The target is the TusE homolog of Haemophilus influenzae, a small sulfurtransferase, and the binder is a 115-residue nanobody. The site is a mostly helical surface where aromatic side chains lie among charged ones, many of them acidic.

Target sequence: MLNINGIEVETDKDGYLLHSQQWNEDAARAIAQLESIELTDAHWEVIYFVRDFYQEYNTSPAIRMLVKAMAEKLGADKGNSRYLQHLFPEGPAKQATKLAGLPKPAKCL

Starting nanobody: QLQLVESGGGLVQAGGSMRLSCAASRNVISAIMGWHRQAPGKQRELVAKIEYGEPIYADSVKGRFTISRDNTKNTVYLQMNSLKVEDTAVYYCAAYLILHGEWYWGQGTQVTVSS

The predicted pose of the binder on its target:
């Protein structure tokens, strides 16, 4: 359960939103507190990238696909595992997907 | 393909108010949405945007204009109050999609402020 502006939003036991249509930036900020991440513009860039990826391809990107897609669209200085691990220390694909309010991936990340 | 359609422009007296709307062809909550304007003989300039959920305004419109969005209607609004003749311009809705790395533009709507 997240409290967003006085409204409770349901999450699963791992912190993923149960209803992704309830996502907004305040939901992302609430999840970031639980993940011990201080959101920066670099984090938001990845979060929006992952949401757009999901909207276009109907799937959350696994780490290899996230790195590849980011390298292609945002450049190699951002599309690499070191950059993403720095932003999302507990697992870039996992944490970025969770912060983006997207469904837990069906396969391991 | 993202399409943006502006509406709400027209003629208004100085000191008046007008609300512009921009309907998007898809969900745009994860886009950087904004309004730009171009007066005759001038370059297009940012008026307001919502970036990562935060509204940002050009100095010339702070306190008079308010940007907002309704994600259930895929629509962004610009409420323009205390309008001045200097606000006369074509107003363009714009969206930046980070996955695509590019801006998408509407066709624009004319706002004319008469004294």
């Amino acid at each position: 359960m997240l409290n967003i502006n006085g409204i409770e939003v349901e999450t699963d036991k791992d912190g993923y939103l149960l209803h992704s249509q309830q996502w907004n930036e305040d939901a992302a900020r609430a999840i970031a507190q639980l993940e011990s991440i201080e959101l920066t513009d670099a984090h938001w860039e990845v979060i929006y990238f992952v949401r757009d990826f999901y909207q276009e391809y109907n799937t959350s990107p696994a780490i290899r696909m996230l790195v590849k897609a980011m390298a292609e669209k945002l450049g190699a200085d951002k599309g690499n595992s070191r950059y993403l691990q720095h932003l999302f220390p507990e697992g870039p694909a996992k944490q970025a997907t969770k912060l983006a309010g997207l469904p837990k991936p069906a396969k391991c990340l | 393909q993202l399409q943006l359609v502006e509406s709400g422009g027209g003629l208004v007296q100085a000191g008046g108010s007008m609300r512009l709307s921009c309907a998007a062809s898809r969900n745009v909550i994860s886009a950087i949405m904004g309004w730009h304007r171009q007066a005759p003989g001038k370059q297009r300039e940012l008026v307001a945007k919502i970036e990562y959920g935060e509204p940002i305004y050009a100095d010339s419109v702070k306190g008079r204009f308010t940007i907002s969005r309704d994600n259930t209607k895929n629509t962004v609004y610009l409420q323009m109050n205390s309008l001045k003749v200097e606000d006369t311009a074509v107003y363009y809705c714009a969206a930046y999609l980070i996955l695509h790395g590019e801006w998408y533009w509407g066709q624009g709507t004319q706002v004319t402020v008469s004294s």

Every structure here is predicted, and every binding outcome is computed from the modelled interface rather than measured. Residues are numbered sequentially along each chain, without an antibody numbering scheme. Each variant is built on and compared with the template, the best design so far.

The first substitution is I98V in the nanobody's CDR3, where isoleucine rests against the target's Glu45, Tyr48, Phe49 and Leu74. Predicted binding is about the same, so the template stays. Valine keeps all but Glu45 and adds a backbone hydrogen bond to target Asp52, suggesting that isoleucine's extra carbon is dispensable.

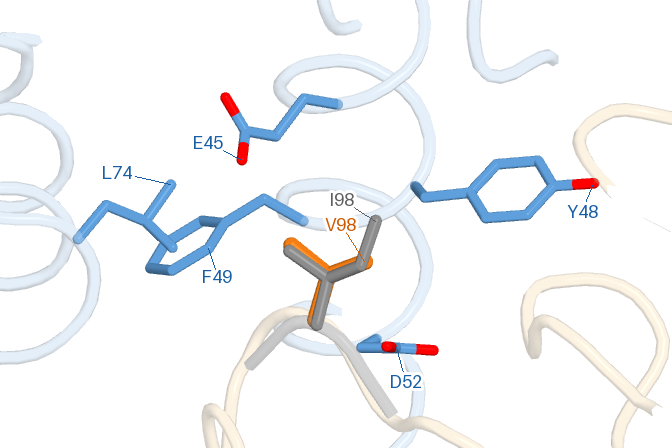
I98V near Tyr48, Phe49 and Asp52, with the old side chain gray, the new one orange and target residues blue. In every panel, a dashed line is a polar contact in that particular model; the description keeps to bonds found in a majority of the models.

Next come S30L, L99Y and H100K together. In CDR1, Ser30 touches target Tyr48 and Arg51 and hydrogen-bonds to Asp52. In CDR3, Leu99 meets target Phe49, Asp52, Phe53 and Glu56, while His100 hydrogen-bonds to that glutamate. This variant is predicted to bind far more weakly. It has no reliable modelled placement, so contacts cannot tell us which substitution is responsible.

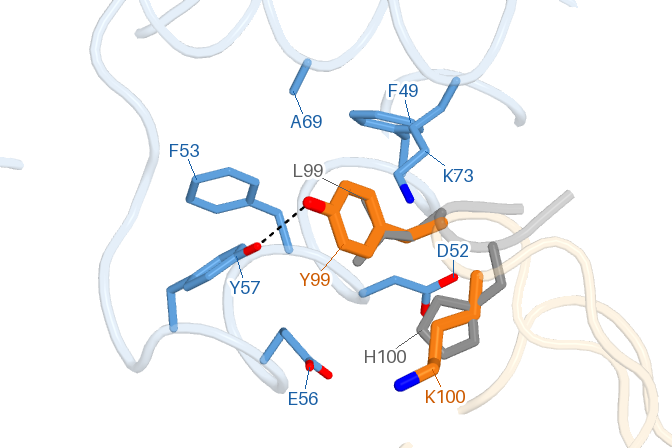
L99Y and H100K beside target Phe49, Phe53, Glu56 and Tyr57.

Another variant combines R26N in CDR1 with Y52I and E54Q in CDR2. Binder Arg26 forms a salt bridge with target Asp52 and a hydrogen bond with Gln55, and binder Glu54 pairs with target Arg29. Binder Tyr52 lies against target Asp41, Trp44 and Tyr48, with backbone hydrogen bonds to Arg29 and Tyr48. Predicted binding falls sharply, again without a dependable pose. Removing charge pairs may contribute, though no substitution is tested alone.

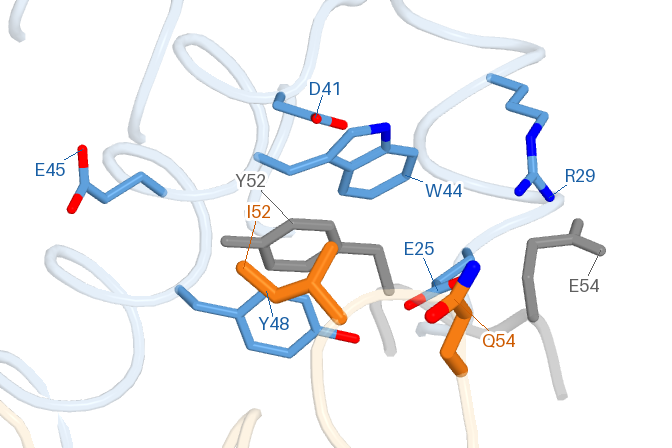
Y52I and E54Q with target Arg29, Asp41, Trp44 and Tyr48.

I29Y, Y52F and H100N change all three loops, at the nanobody's contacts with target Trp23 and Asn24, the Trp44 patch and Glu56, respectively. The combination is predicted to bind more weakly. Binder Tyr29 reaches further, to target Glu25 and Tyr48, but Phe52 lacks the earlier backbone hydrogen bonds, Asn100 finds no stable partner, and Ser30 loses its contacts. The lost polar interactions may outweigh the added packing.

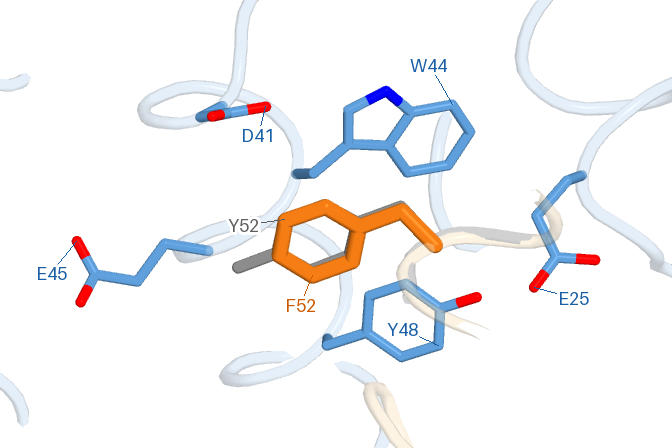
Y52F next to target Asp41, Trp44 and Tyr48.

G101Q puts a side chain on a CDR3 glycine that has no consistent contact with the target. The prediction hardly moves. The glutamine reaches target Leu74 as binder Ile98 lets go of it, which looks like an even trade.

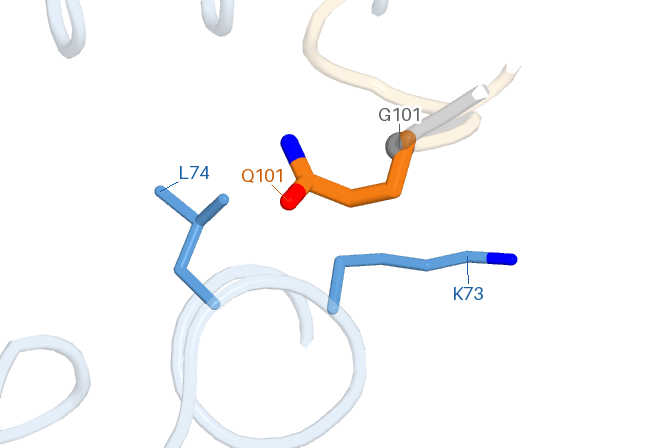
G101Q alongside target Lys73 and Leu74.

L99M replaces the leucine lying across target Phe49, Asp52, Phe53 and Glu56. Binding is predicted to be essentially unchanged. The flexible methionine adds target Tyr57, and binder positions 98 and 99 gain backbone hydrogen bonds to Asp52. Losing the salt bridge between binder Glu54 and target Arg29 may offset these gains.

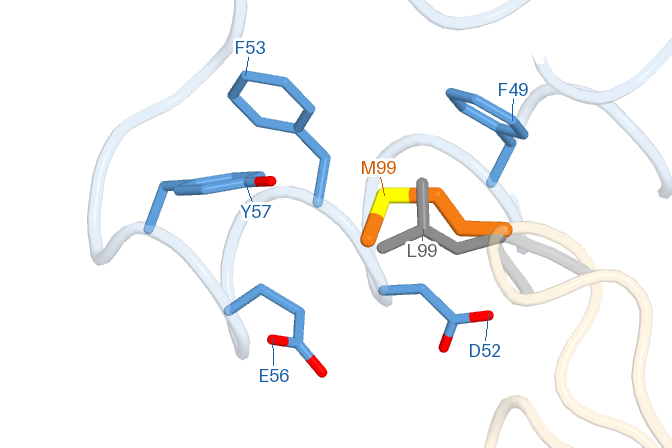
L99M among target Phe49, Asp52, Phe53, Glu56 and Tyr57.

L99F presents an aromatic ring to the same patch that leucine covers. This variant is predicted to bind slightly more weakly. The ring extends to target Tyr57 and Lys73, while binder Tyr52 loses its backbone hydrogen bond to target Arg29. With further interactions gained elsewhere, the contacts do not readily explain the dip.

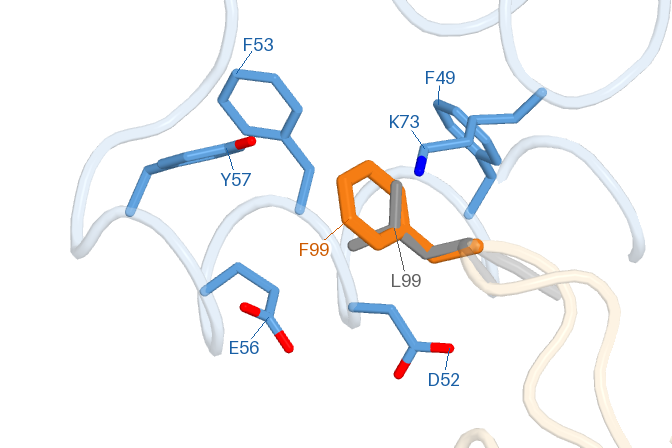
L99F with target Phe49, Phe53, Tyr57 and Lys73.

Still on the starting template, S30P joins I98V and G101Q. The serine contacts target Tyr48, Arg51 and Asp52, the isoleucine spans Glu45, Tyr48, Phe49 and Leu74, and the glycine has no regular partner. The trio is predicted to bind far more tightly and becomes the template.

Binder Pro30 only grazes target Tyr48, but neighboring Ala31 now settles against that ring. In CDR3, Leu97 touches target Asp52, Val98 and Leu99 both make backbone hydrogen bonds to it, and Gln101 meets target Leu74. Proline restricts the backbone and may shape CDR1 so that both loops seat better. The other two substitutions are neutral individually, but proline is never tested alone, so the gain belongs to the combination.

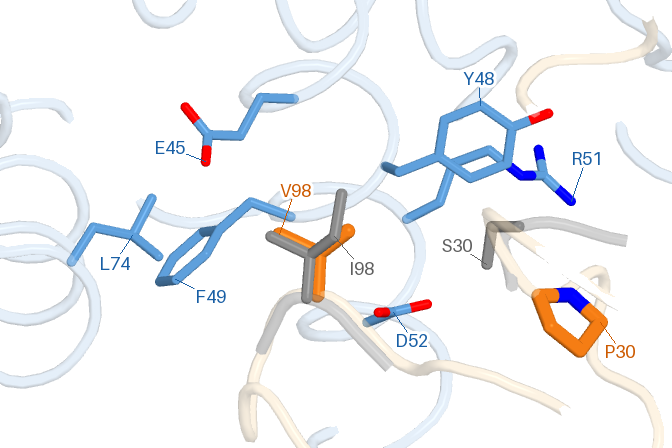
I98V and S30P around target Tyr48, Phe49, Arg51 and Asp52.

V28I lengthens a CDR1 valine that just brushes target Asp52. Predicted binding holds level, and valine stays. Isoleucine reaches target Gln55, as does a backbone hydrogen bond from binder Asn27, but these additions seem to count for little.

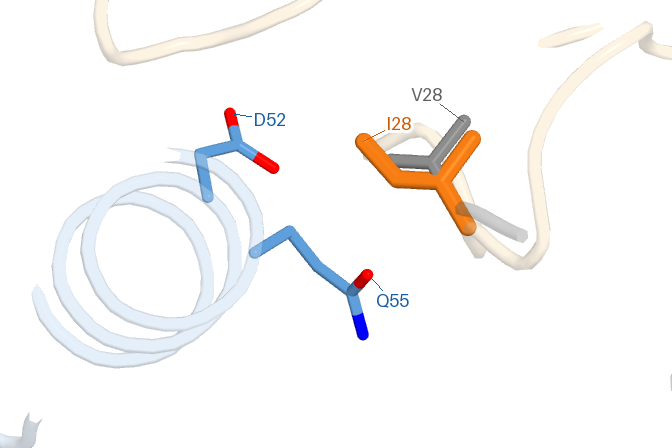
V28I beside target Asp52 and Gln55.

Y52N shrinks the CDR2 tyrosine that sits against target Asp41, Trp44 and Tyr48. Slightly tighter binding is predicted, and the substitution is carried forward. Asparagine keeps both aromatic neighbors, leaves Asp41 and makes a backbone hydrogen bond to target Arg29. Elsewhere, binder Leu99 gains target Lys73, while binder Gly53 loses a backbone hydrogen bond to target Glu25. A compact polar residue may fit this partly charged patch a little more comfortably.

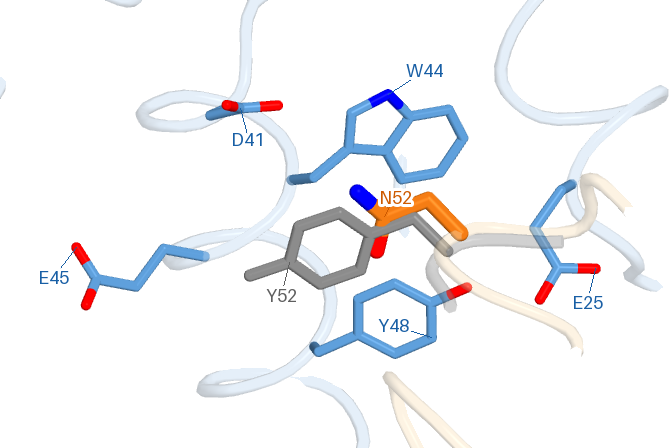
Y52N near target Asp41, Trp44 and Tyr48.

V28I returns on the updated template, where valine still only skims target Asp52. Again, predicted binding is much the same, and the substitution is left out. Isoleucine touches target Asp52 and Gln55, while binder Leu99 loses target Lys73. Extra hydrocarbon against polar side chains probably offers little reward.

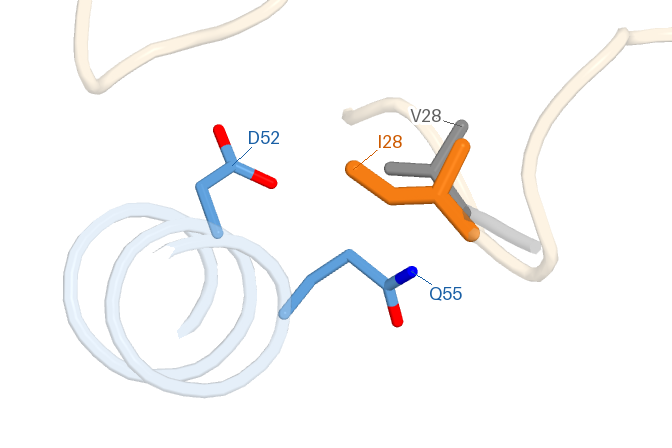
V28I on the updated template, with target Asp52 and Gln55.

A31V, V98H and Q101V are then combined. Binder Ala31 touches target Tyr48, Val98 contacts target Glu45, Tyr48 and Phe49, and Gln101 leans on target Leu74. The result is predicted to bind far more weakly. Histidine retains Tyr48 and the backbone hydrogen bond to target Asp52 but loses Glu45 and Phe49, and binder Val101 scarcely reaches the target. Binder Val31 spreads onto target Trp23 and Arg51, while the nanobody's Ile29, Asn52 and Glu54 lose contacts. Crowding at 31 and a poorer fit at 98 are plausible causes, but their effects cannot be separated.

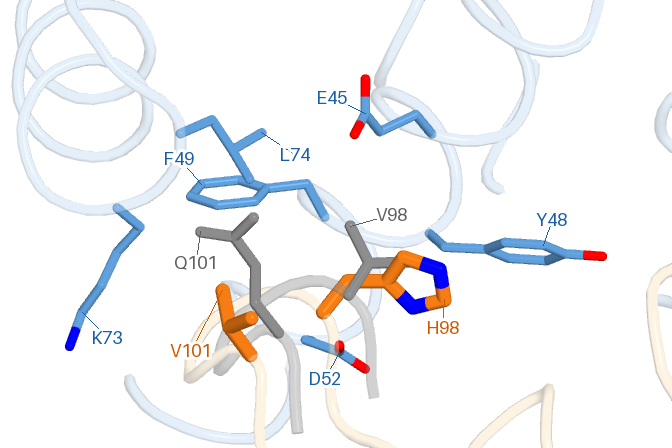
V98H and Q101V with target Glu45, Tyr48, Phe49 and Leu74.

L99Y now appears alone, replacing a leucine that touches target Phe49, Asp52, Glu56 and Lys73. The variant is predicted to bind slightly more tightly and becomes the template. Tyrosine keeps those contacts and the backbone hydrogen bond to Asp52, adds target Phe53 and Tyr57, and hydrogen-bonds to Tyr57. Its hydroxyl may explain why it fares better than phenylalanine, although the templates differ. The result also suggests that L99Y was not the main problem when combined with S30L and H100K.

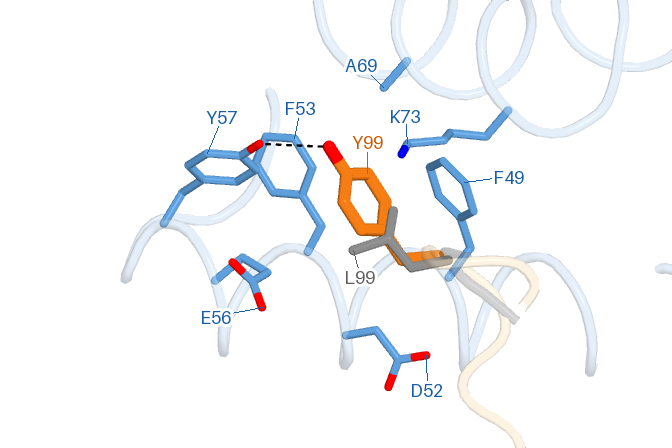
L99Y among target Phe49, Phe53, Tyr57 and Lys73.

P30F puts a large ring in place of the CDR1 proline that lightly touches target Tyr48. Predicted binding is far weaker, and no trustworthy pose emerges. Added bulk, lost backbone restraint or both could be responsible. Trouble with bulk would also fit the earlier variant containing S30L.

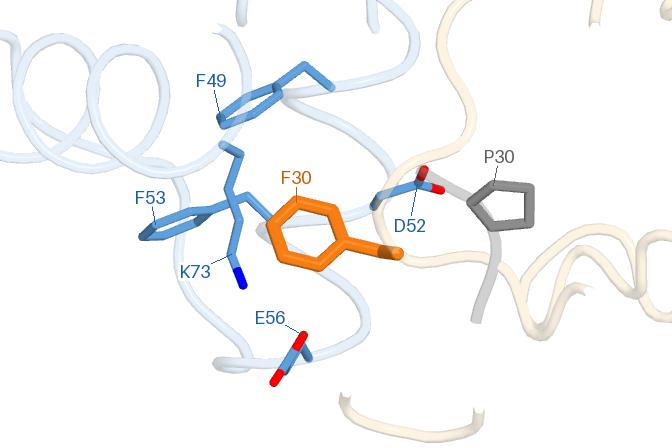
P30F, with the old binder laid onto the new pose, near target Phe49, Asp52, Phe53 and Glu56.

The best design carries S30P, Y52N, I98V, L99Y and G101Q. It has a confidently modelled interface and is predicted to bind far more tightly than the starting nanobody.

Final sequence: QLQLVESGGGLVQAGGSMRLSCAASRNVIPAIMGWHRQAPGKQRELVAKIENGEPIYADSVKGRFTISRDNTKNTVYLQMNSLKVEDTAVYYCAAYLVYHQEWYWGQGTQVTVSS

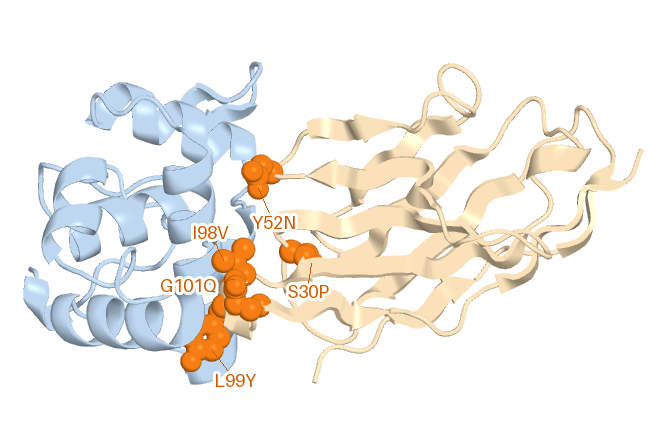
The final complex, with the target pale blue, the binder pale orange and side chains that differ from the start as orange spheres.

Against this target, the predictions favor a CDR3 that covers target Tyr48, Phe49 and Phe53 while the backbone at binder positions 98 and 99 hydrogen-bonds to target Asp52. A branched hydrophobic residue such as valine suits 98, and tyrosine has a small edge at 99, where it can hydrogen-bond to target Tyr57. Binder His100 and Gln101 extend the interface to target Glu56 and Leu74. Around target Tyr48 and Trp44, the preferred binder residues are compact: proline at 30, alanine at 31 and, narrowly, asparagine at 52. Binder Ile29 against target Trp23 and the salt bridge from framework Arg69 to target Glu25 are retained from the start.

The clearest thing to avoid is a bulky residue at binder position 30. Combined substitutions also argue for caution about removing the charges at 26 and 54, enlarging 31 or placing histidine at 98. Simply touching more of the target, as isoleucine at 28 and phenylalanine at 99 do, is not enough to tighten predicted binding.